# Shaping a nanobody against an Acinetobacter SinR family protein

How does a binder cover a greasy patch that is ringed by charges? This site on a SinR family protein from Acinetobacter has nonpolar side chains on neighboring helices, acids and lysines around them, and a short strand alongside. Covering such a surface strips water from polar and nonpolar groups alike, and the polar ones then need new partners.

The target sequence: MANYLISYDLIGDKDYEKLFEAIKSIANGYSRPLKSVWIIGHKGEASDIVNALSRYIDNNDKLFVTLVTKDTSWTKTLKDSTREWLKKYIWL

The starting nanobody (VHH): QLQLVESGGGLVQAGGSLRLSCTASGSTLAMGWFRQGPGKEREFVAVIGVAIGVILYVDSVKGRFTISRDNAKNTLYLQMNSLKSEDTAVYYCAAKTEDDPNASYWGKGTRVTVSS

Backbone model:
């Protein structure tokens, strides 16, 4: 089980609620630390995530997925619940 | 709480096919299949989202396995074609609910044995 960062630029007029539902559905645990950034648990590769989510974005939209390691840091200005989630599932 | 009941496991020759089923007792956000081979850790096989049908597979089963759901029956399926000996495992149905997205509910598993 690994953690992946999902980031996007949503430029099109598509109904992005389906994208958000898809992220939640495929995730084995998730957090959304920024408006355009999610961290999800997934056992597999980053390309699996890109392929699964591609049908929920427009041709103009951009999607980026990368592996997250324990060397991850954030500012205090994130929500308390998000900071607690990150401590529990990213740092150990 | 949420209960998951698998069926459809068995003994099959390499190259054969098998269809697994899993019925959930309540509402789910997503359902999926995991498997545990002899002496191995449990590994992800496939997941399907309930509302919008987003699907994701592990690379080793792409093109051979098909995950699907019957929403009216609240039943998850895994159609396994072109089976290989390395597919031998106990297959577990898993589900997530909206209540706790970090927790999974698990079935008891169904054994699949692929003989050469």
């Amino acid at each position: 089980m690994a953690n992946y960062l999902i980031s996007y630029d949503l430029i099109g007029d598509k109904d992005y609620e389906k994208l958000f539902e898809a992220i939640k559905s495929i995730a084995n645990g998730y957090s959304r630390p920024l408006k355009s950034v999610w961290i999800i648990g997934h056992k597999g590769e980053a390309s699996d995530i890109v392929n699964a989510l591609s049908r929920y974005i427009d041709n103009n939209d951009k999607l980026f997925v990368t592996l997250v390691t324990k060397d991850t840091s954030w500012t205090k200005t994130l929500k308390d619940s998000t900071r607690e989630w990150l401590k529990k599932y990213i740092w150990l | 709480q949420l209960q998951l009941v698998e069926s459809g496991g068995g003994l099959v020759q390499a190259g054969g096919s098998l269809r697994l089923s899993c019925t959930a007792s309540g509402s789910t956000l997503a359902m999926g299949w995991f498997r545990q081979g002899p002496g191995k850790e449990r590994e992800f096989v496939a997941v399907i989202g309930v509302a919008i049908g987003v699907i994701l597979y592990v690379d080793s089963v792409k093109g051979r396995f098909t995950i699907s759901r019957d929403n009216a029956k609240n039943t998850l399926y895994l159609q396994m074609n072109s089976l290989k000996s390395e597919d031998t495992a106990v297959y577990y149905c898993a589900a997530k609910t909206e209540d706790d997205p970090n927790a999974s509910y698990w079935g008891k598993g169904t054994r699949v044995t692929v003989s050469s």

Every structure here is predicted, and every verdict on binding comes from scoring those modelled interfaces, with nothing measured. Residues are numbered sequentially along each chain, without an antibody numbering scheme. Target residues are always labelled as such, and all others belong to the binder.

In the starting model, L29 and A30 of the first binding loop, CDR1, rest on target K24 and S25. In and around CDR2, V47, I52, V54 and L56 cover the patch that includes target A22, I26, A52 and Y56. CDR3 runs beside the target strand from N28 to Y30. Each variant is built on the best design so far, called the template, and is compared with it.

## CDR2 and CDR3 on either side of a target helix

The first change is A51R, in CDR2, and its predicted affinity is far higher than that of the start. Alanine only grazes target E21, whereas arginine lies against this glutamate and forms a salt bridge with it. K96 also gains a hydrogen bond to the backbone of target K24. The likely advantage is a side chain long enough to bring a positive charge to an acid on the helix surface. A51R joins the template.

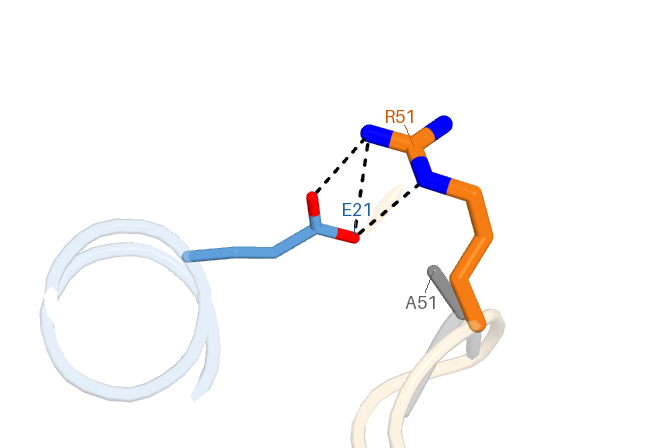
A51R beside target E21, with the old side chain in gray, the new one in orange and the target in blue. Throughout, dashed lines are the polar contacts of just the one model drawn; the discussion ignores those that don't recur across predictions.

L56Y+K96R, which alters a residue just past CDR2 and another at the base of CDR3, scores far below the template. Beforehand, L56 sits against target H42 and D48, and K96 hydrogen-bonds to the backbone of target K24, S25 and A27. The variant cannot be placed reliably on the target, so it offers no new contacts to read. Both replacements are bulkier and either might disturb the fit, but the pair does not show which matters.

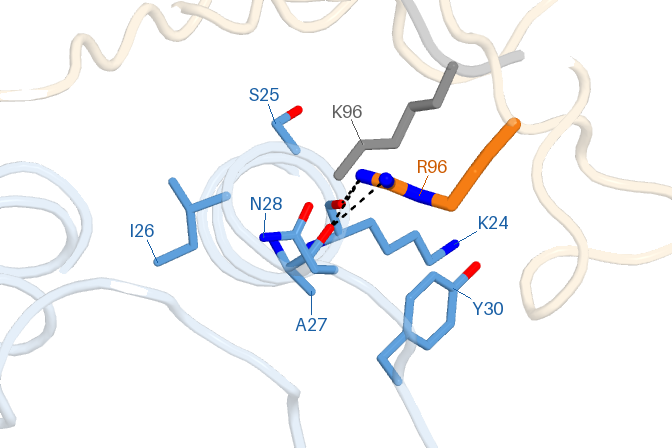
The K96R change, with the target stretch from K24 to N28 and target Y30.

With A103F, late in CDR3, the design comes out ahead in the prediction. Alanine has no consistent partner, while the phenyl ring settles against target N28. Elsewhere, F44 meets target K43, L56 meets target A52, and P101 gains a main-chain hydrogen bond with target G29. In exchange, I52 leaves target K18 and N102 loses its hydrogen bond to target W85. The ring probably helps by covering surface that a methyl group cannot reach, and A103F is carried forward.

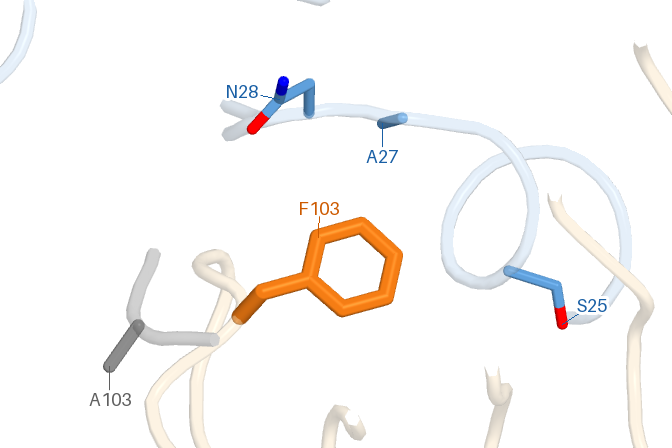
A103F, shown with target S25, A27 and N28.

Predicted affinity is lower for I52K, in CDR2. Isoleucine touches target E21, A22 and Y56. Lysine keeps the packing and the backbone hydrogen bond with target Y56 but lets go of the helix residues, and added contacts from K96 and P101 do not compensate. Although target E21 is close, no salt bridge to the lysine appears. A charge placed at the edge of a nonpolar patch may pay for losing water without earning anything back.

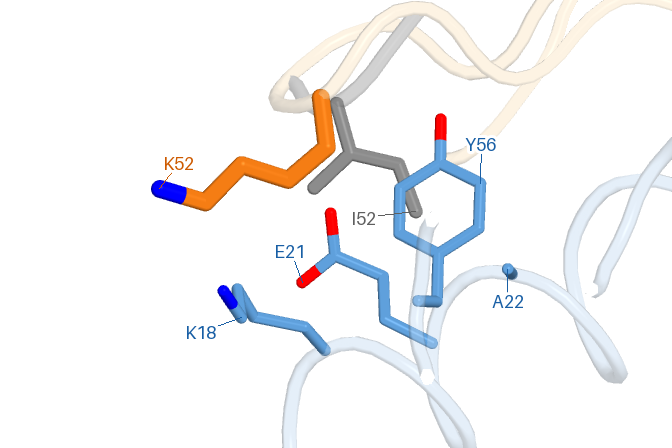
I52K among target K18, E21, A22 and Y56.

## CDR3 along the target strand

P101E+F103Y comes out behind in the prediction. Glutamate preserves proline's main-chain hydrogen bond with target G29 and its packing on target Y30, and even adds a main-chain bond with that tyrosine. At position 103, tyrosine trades packing on target N28 for a hydrogen bond to the backbone of target S25, while F44 parts from target K43. Extra hydrogen bonds evidently do not guarantee a better design, though this variant alone cannot assign the loss to either change.

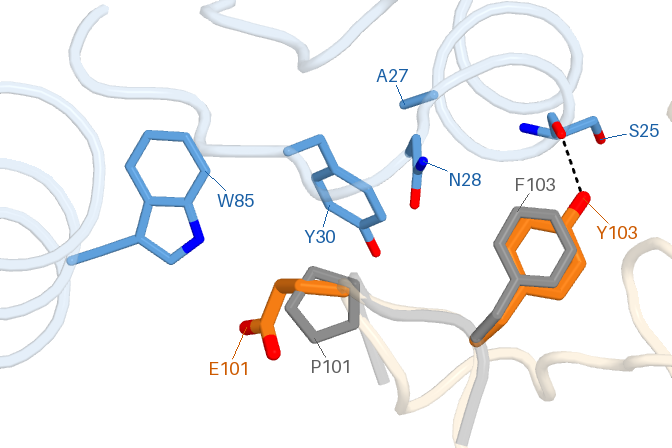
P101E+F103Y, with target S25, A27, N28, Y30 and W85.

Between those positions, N102T scores below the template. Asparagine only brushes target G29 and Y89, and threonine makes firmer contact with the glycine alone. I52 regains target K18, but F44 loses target K43 and L56 loses target A52. The local contacts do not explain the decline well; one possibility is that a side chain branched close to the backbone shifts the loop.

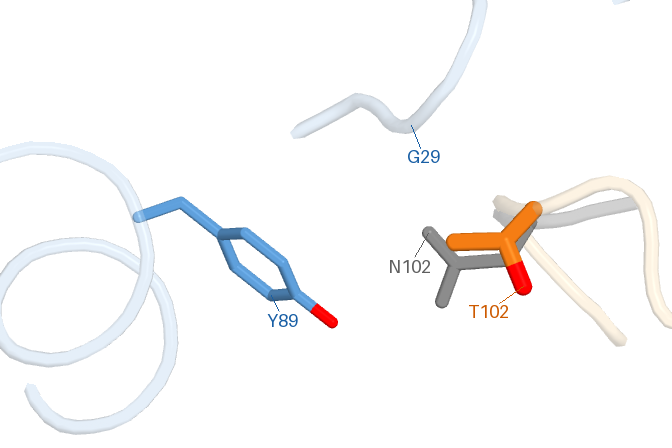
N102T near target G29 and Y89.

For K96V, predicted affinity is far lower. The template's lysine donates hydrogen bonds to the backbone of target K24 and A27, where the helix ends, and with valine no dependable binding arrangement emerges. Carbonyl groups at the end of a helix lack their usual partners and welcome an ammonium group. Valine has neither the reach nor a donor. The earlier variant containing K96R is consistent with a need for lysine's particular shape, although it carries a second change.

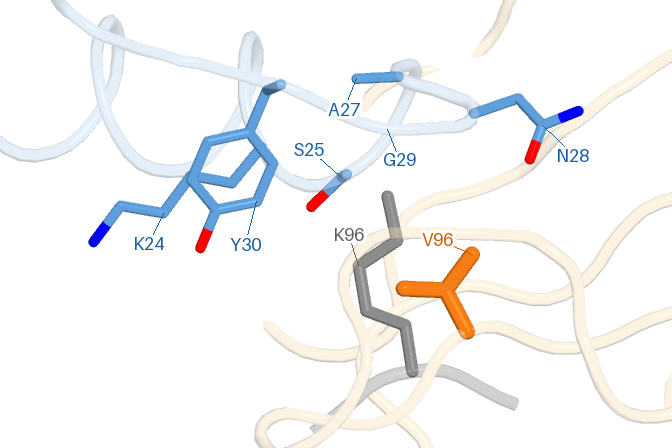
K96V, with target K24, S25 and the stretch from A27 to Y30.

## The helix face and the strand beside it

Back in CDR2, R51Y comes out behind the template in the prediction. Tyrosine still leans on target E21, as arginine does, but the salt bridge is gone and nothing else shifts. This comparison separates contact from charge, and suggests that a large side chain alone cannot supply what arginine offers here.

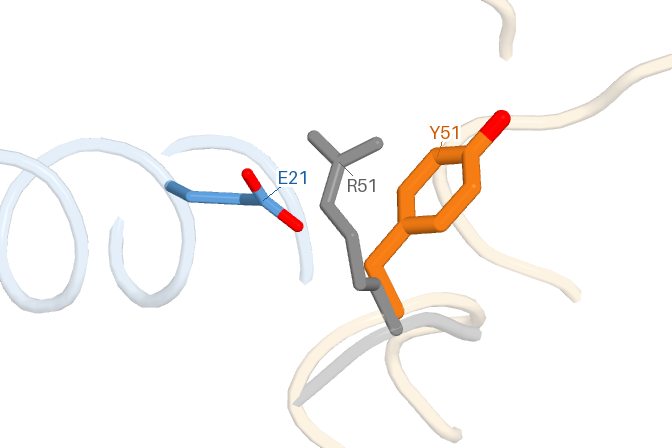
R51Y next to target E21.

The CDR3 pair E98H+N102F scores above the template. E98 has a salt bridge with target K24, which histidine gives up for a glancing contact with target Y30. At position 102, asparagine's faint contacts give way to a ring resting on target N28, G29 and Y89. L29 gains target S25, P101 adds packing on target G29, and F44 moves from target K43 to H42, while R51 loses its packing on target E21 but retains the salt bridge.

The new ring is a plausible source of the gain, though the pair does not separate the two effects. Both changes enter the template, alongside A51R and A103F.

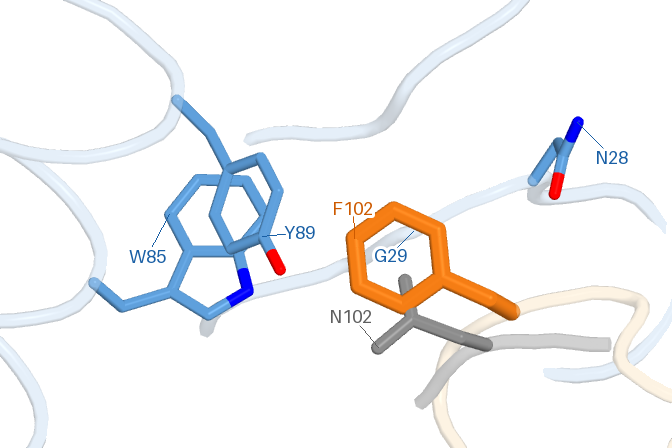
The N102F change, with target N28, G29, W85 and Y89.

In CDR1, A30N falls far behind in the prediction. Asparagine keeps alanine's contact with target S25 and adds a hydrogen bond to it, but neighboring L29 comes away from target E21, K24 and S25. New contacts appear, including V47 on target S25 and a salt bridge from R51 to target E17, without making up the difference. The pattern suggests a tight space, where a larger residue pushes CDR1 out of its seat on the helix.

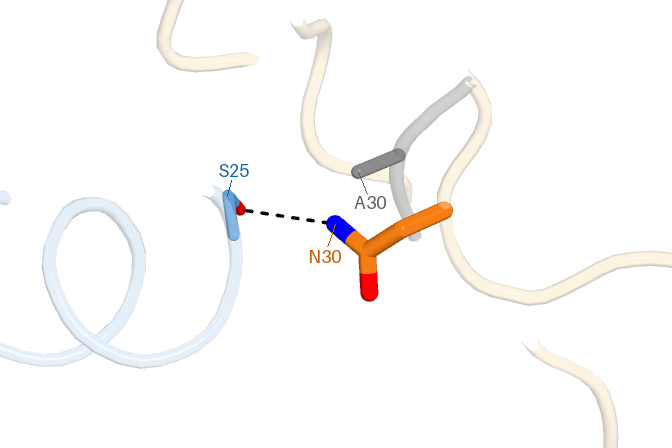
A30N facing target S25.

K96I+P101W gives a far lower predicted affinity. In the template, K96 bonds to the backbone of target K24 and A27, and P101 lies along target G29 and Y30. The variant's placement is too uncertain for its contacts to be described. Isoleucine removes the same donor as valine, which may be enough to account for the result, so little can be concluded about tryptophan.

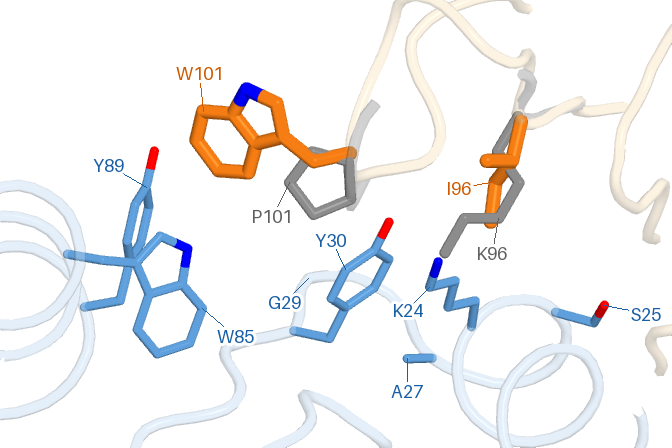
K96I+P101W laid onto the template's pose, with target K24, S25, A27, G29, Y30, W85 and Y89.

## The nonpolar patch and the CDR3 tip

On its own, L56Y scores below the template. Leucine contacts target I26, H42 and D48. Tyrosine keeps the latter two, reaches target I49 and hydrogen-bonds to the backbone of target K43, but gives up target I26. Leucine's fit against that nonpolar residue may be worth more than the additions. The setback is milder than with L56Y+K96R, which hints that arginine contributes to that larger loss, although the templates differ.

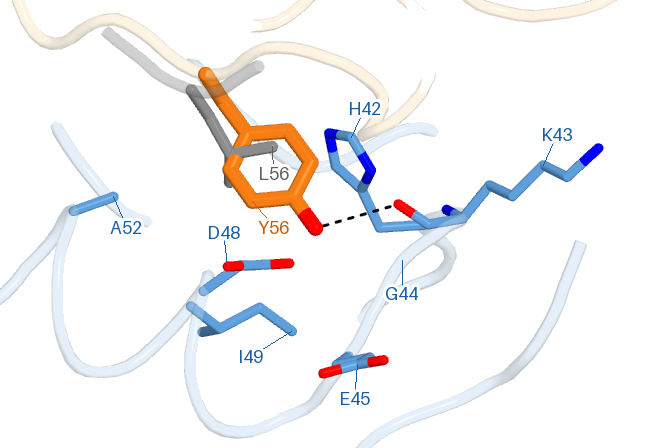
Binder L56Y, with target H42, K43, G44, E45, D48, I49 and A52.

Predicted affinity stays about the same with P101T. Threonine reproduces proline's main-chain hydrogen bond with target G29 and its packing on target G29 and Y30. K96 picks up contact with target S25, and F44 loses target H42. Since the hydrogen bond uses main-chain atoms, the proline ring appears dispensable for it. With no clear gain, the template keeps P101.

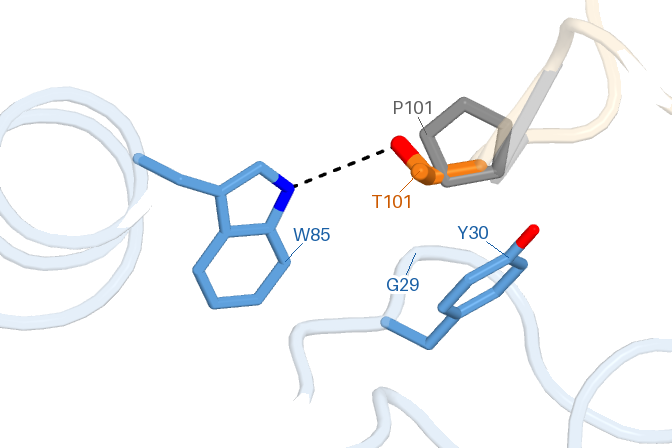
P101T alongside target G29, Y30 and W85.

The prediction puts P101A+F102E behind the template. Alanine maintains the contacts of proline, but glutamate only skims target N28, G29 and Y89, where phenylalanine sits firmly. Next door, F103 loses both its packing and its backbone hydrogen bond with target N28. The contacts point toward F102E, perhaps because a carboxylate prefers water to this surface, although a cost from P101A cannot be excluded.

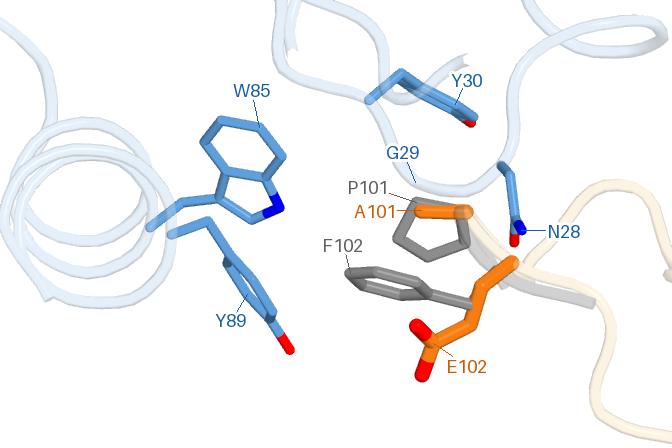
P101A+F102E, with target N28, G29, Y30, W85 and Y89.

V54F, in CDR2, scores far below the template. Valine sits in the middle of the nonpolar patch, touching target A22, I26, A52 and Y56, with a backbone hydrogen bond to that tyrosine. Phenylalanine loses this bond and the contact with target A22. V47 also comes off target I26, while R42 gains a backbone hydrogen bond to target K43. A ring probably props the surfaces apart in a space that valine already fills.

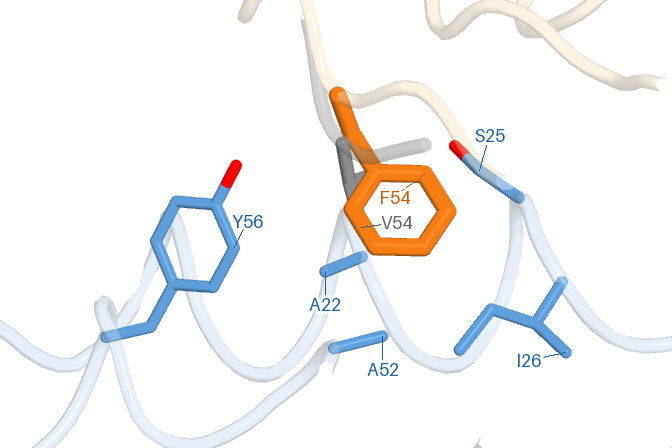
V54F among target A22, S25, I26, A52 and Y56.

Taken alone, F103Y comes out about level in the prediction. Tyrosine retains phenylalanine's packing and backbone hydrogen bond with target N28, and adds a hydrogen bond to the backbone of target S25. That addition may be offset as L29, F44 and V47 lose contact with target S25, H42 and I26, respectively. F103 stays in the template. The tolerance of tyrosine makes P101E the likelier liability in P101E+F103Y, though that pair has a different template.

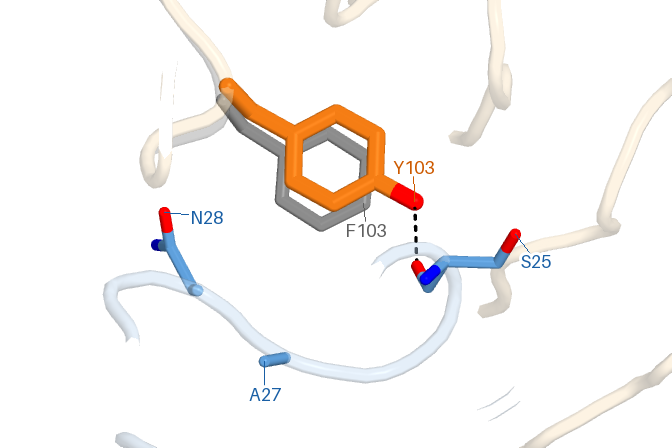
F103Y, shown with target S25, A27 and N28.

## CDR2 against the helix, CDR3 against the strand

With G49Q, near the start of CDR2, predicted affinity is far lower. Glycine makes only marginal contact with target S25, yet the glutamine variant has no trustworthy position on the target. Glycine may leave room for the helix to approach, or permit a backbone shape that the loop needs. A residue with little contact is therefore not necessarily free to grow.

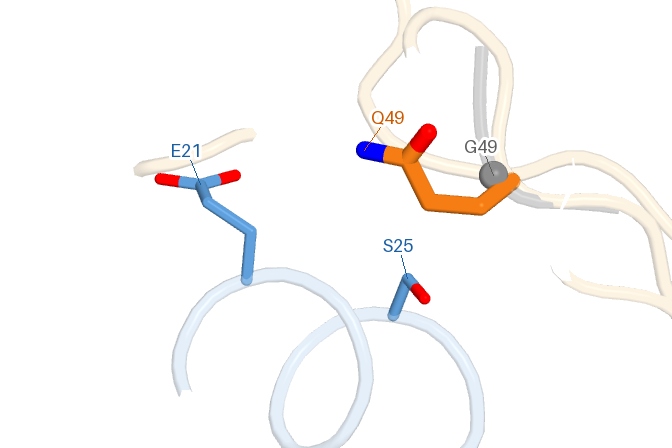
G49Q near target E21 and S25.

I52T scores about even with the template. Threonine holds isoleucine's contacts with target E21, A22 and Y56, keeps the backbone hydrogen bond to the tyrosine and adds another to target R55. R51 regains packing on target E21 as L29 loses target S25. Both isoleucine and threonine branch at the first side-chain carbon, and the contrast with lysine suggests that a compact, uncharged shape matters more than greasiness. The template retains I52.

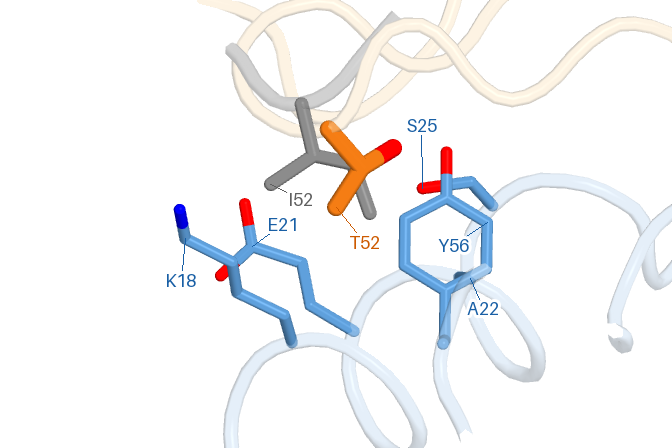
I52T among target K18, E21, A22, S25 and Y56.

F102L, in CDR3, comes out behind in the prediction. Phenylalanine spans target N28, G29 and Y89, whereas leucine reaches only the glycine. F103 also loses its backbone hydrogen bond to target N28, and F44 leaves target H42. This single change shows that F102 matters in its own right, presumably because a broad, flat ring covers surface that a smaller nonpolar group cannot.

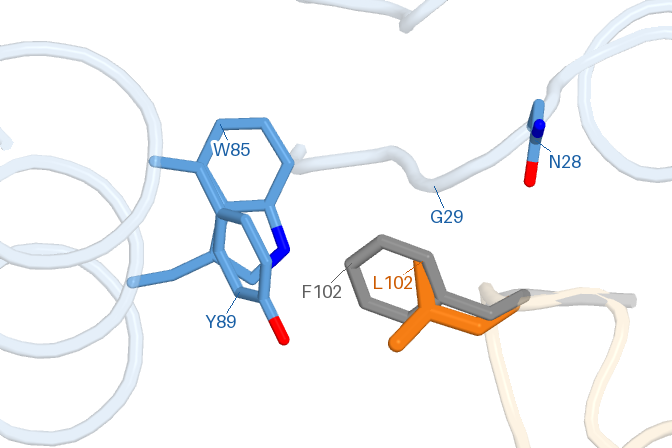
F102L, with target N28, G29, W85 and Y89.

## The whole interface

The best design overall is A51R+E98H+N102F+A103F. Its modelled interface is confident, and its predicted affinity is far higher than that of the start.

Its sequence: QLQLVESGGGLVQAGGSLRLSCTASGSTLAMGWFRQGPGKEREFVAVIGVRIGVILYVDSVKGRFTISRDNAKNTLYLQMNSLKSEDTAVYYCAAKTHDDPFFSYWGKGTRVTVSS

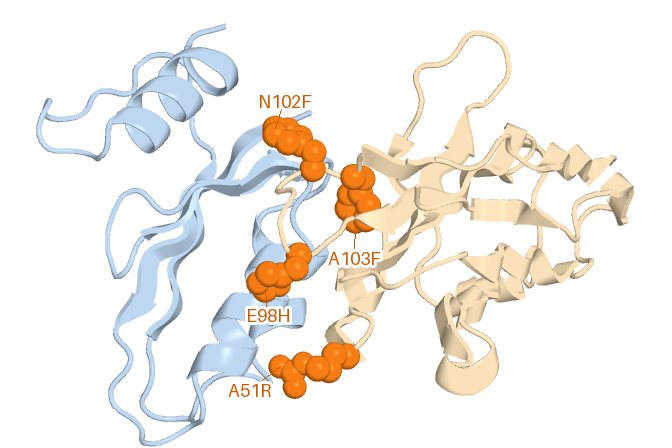
The final complex, with the target in pale blue, the binder in pale orange and side chains that differ from the start as orange spheres.

Along the target helix, the predictions favor precisely placed positive charges: arginine at 51 to pair with target E21, and lysine at 96 to bond with the backbone of target K24 and A27. They favor small residues, A30 and G49, opposite target S25. Over the nonpolar patch, they prefer valine at 54 and leucine at 56 to aromatic rings, with isoleucine or threonine at 52.

Along the target strand, rings are favored: phenylalanine at 102 across target N28, G29 and Y89, and phenylalanine or tyrosine at 103. Position 101 supplies a main-chain hydrogen bond and accepts proline or threonine, while the separate value of H98 remains unknown.

The predictions argue against adding bulk at 30, 49, 54 or 56, replacing K96, or putting lysine at 52, and less certainly against glutamate at 101 or 102. Throughout, they tend to favor preserving a close fit over gaining a hydrogen bond at its expense.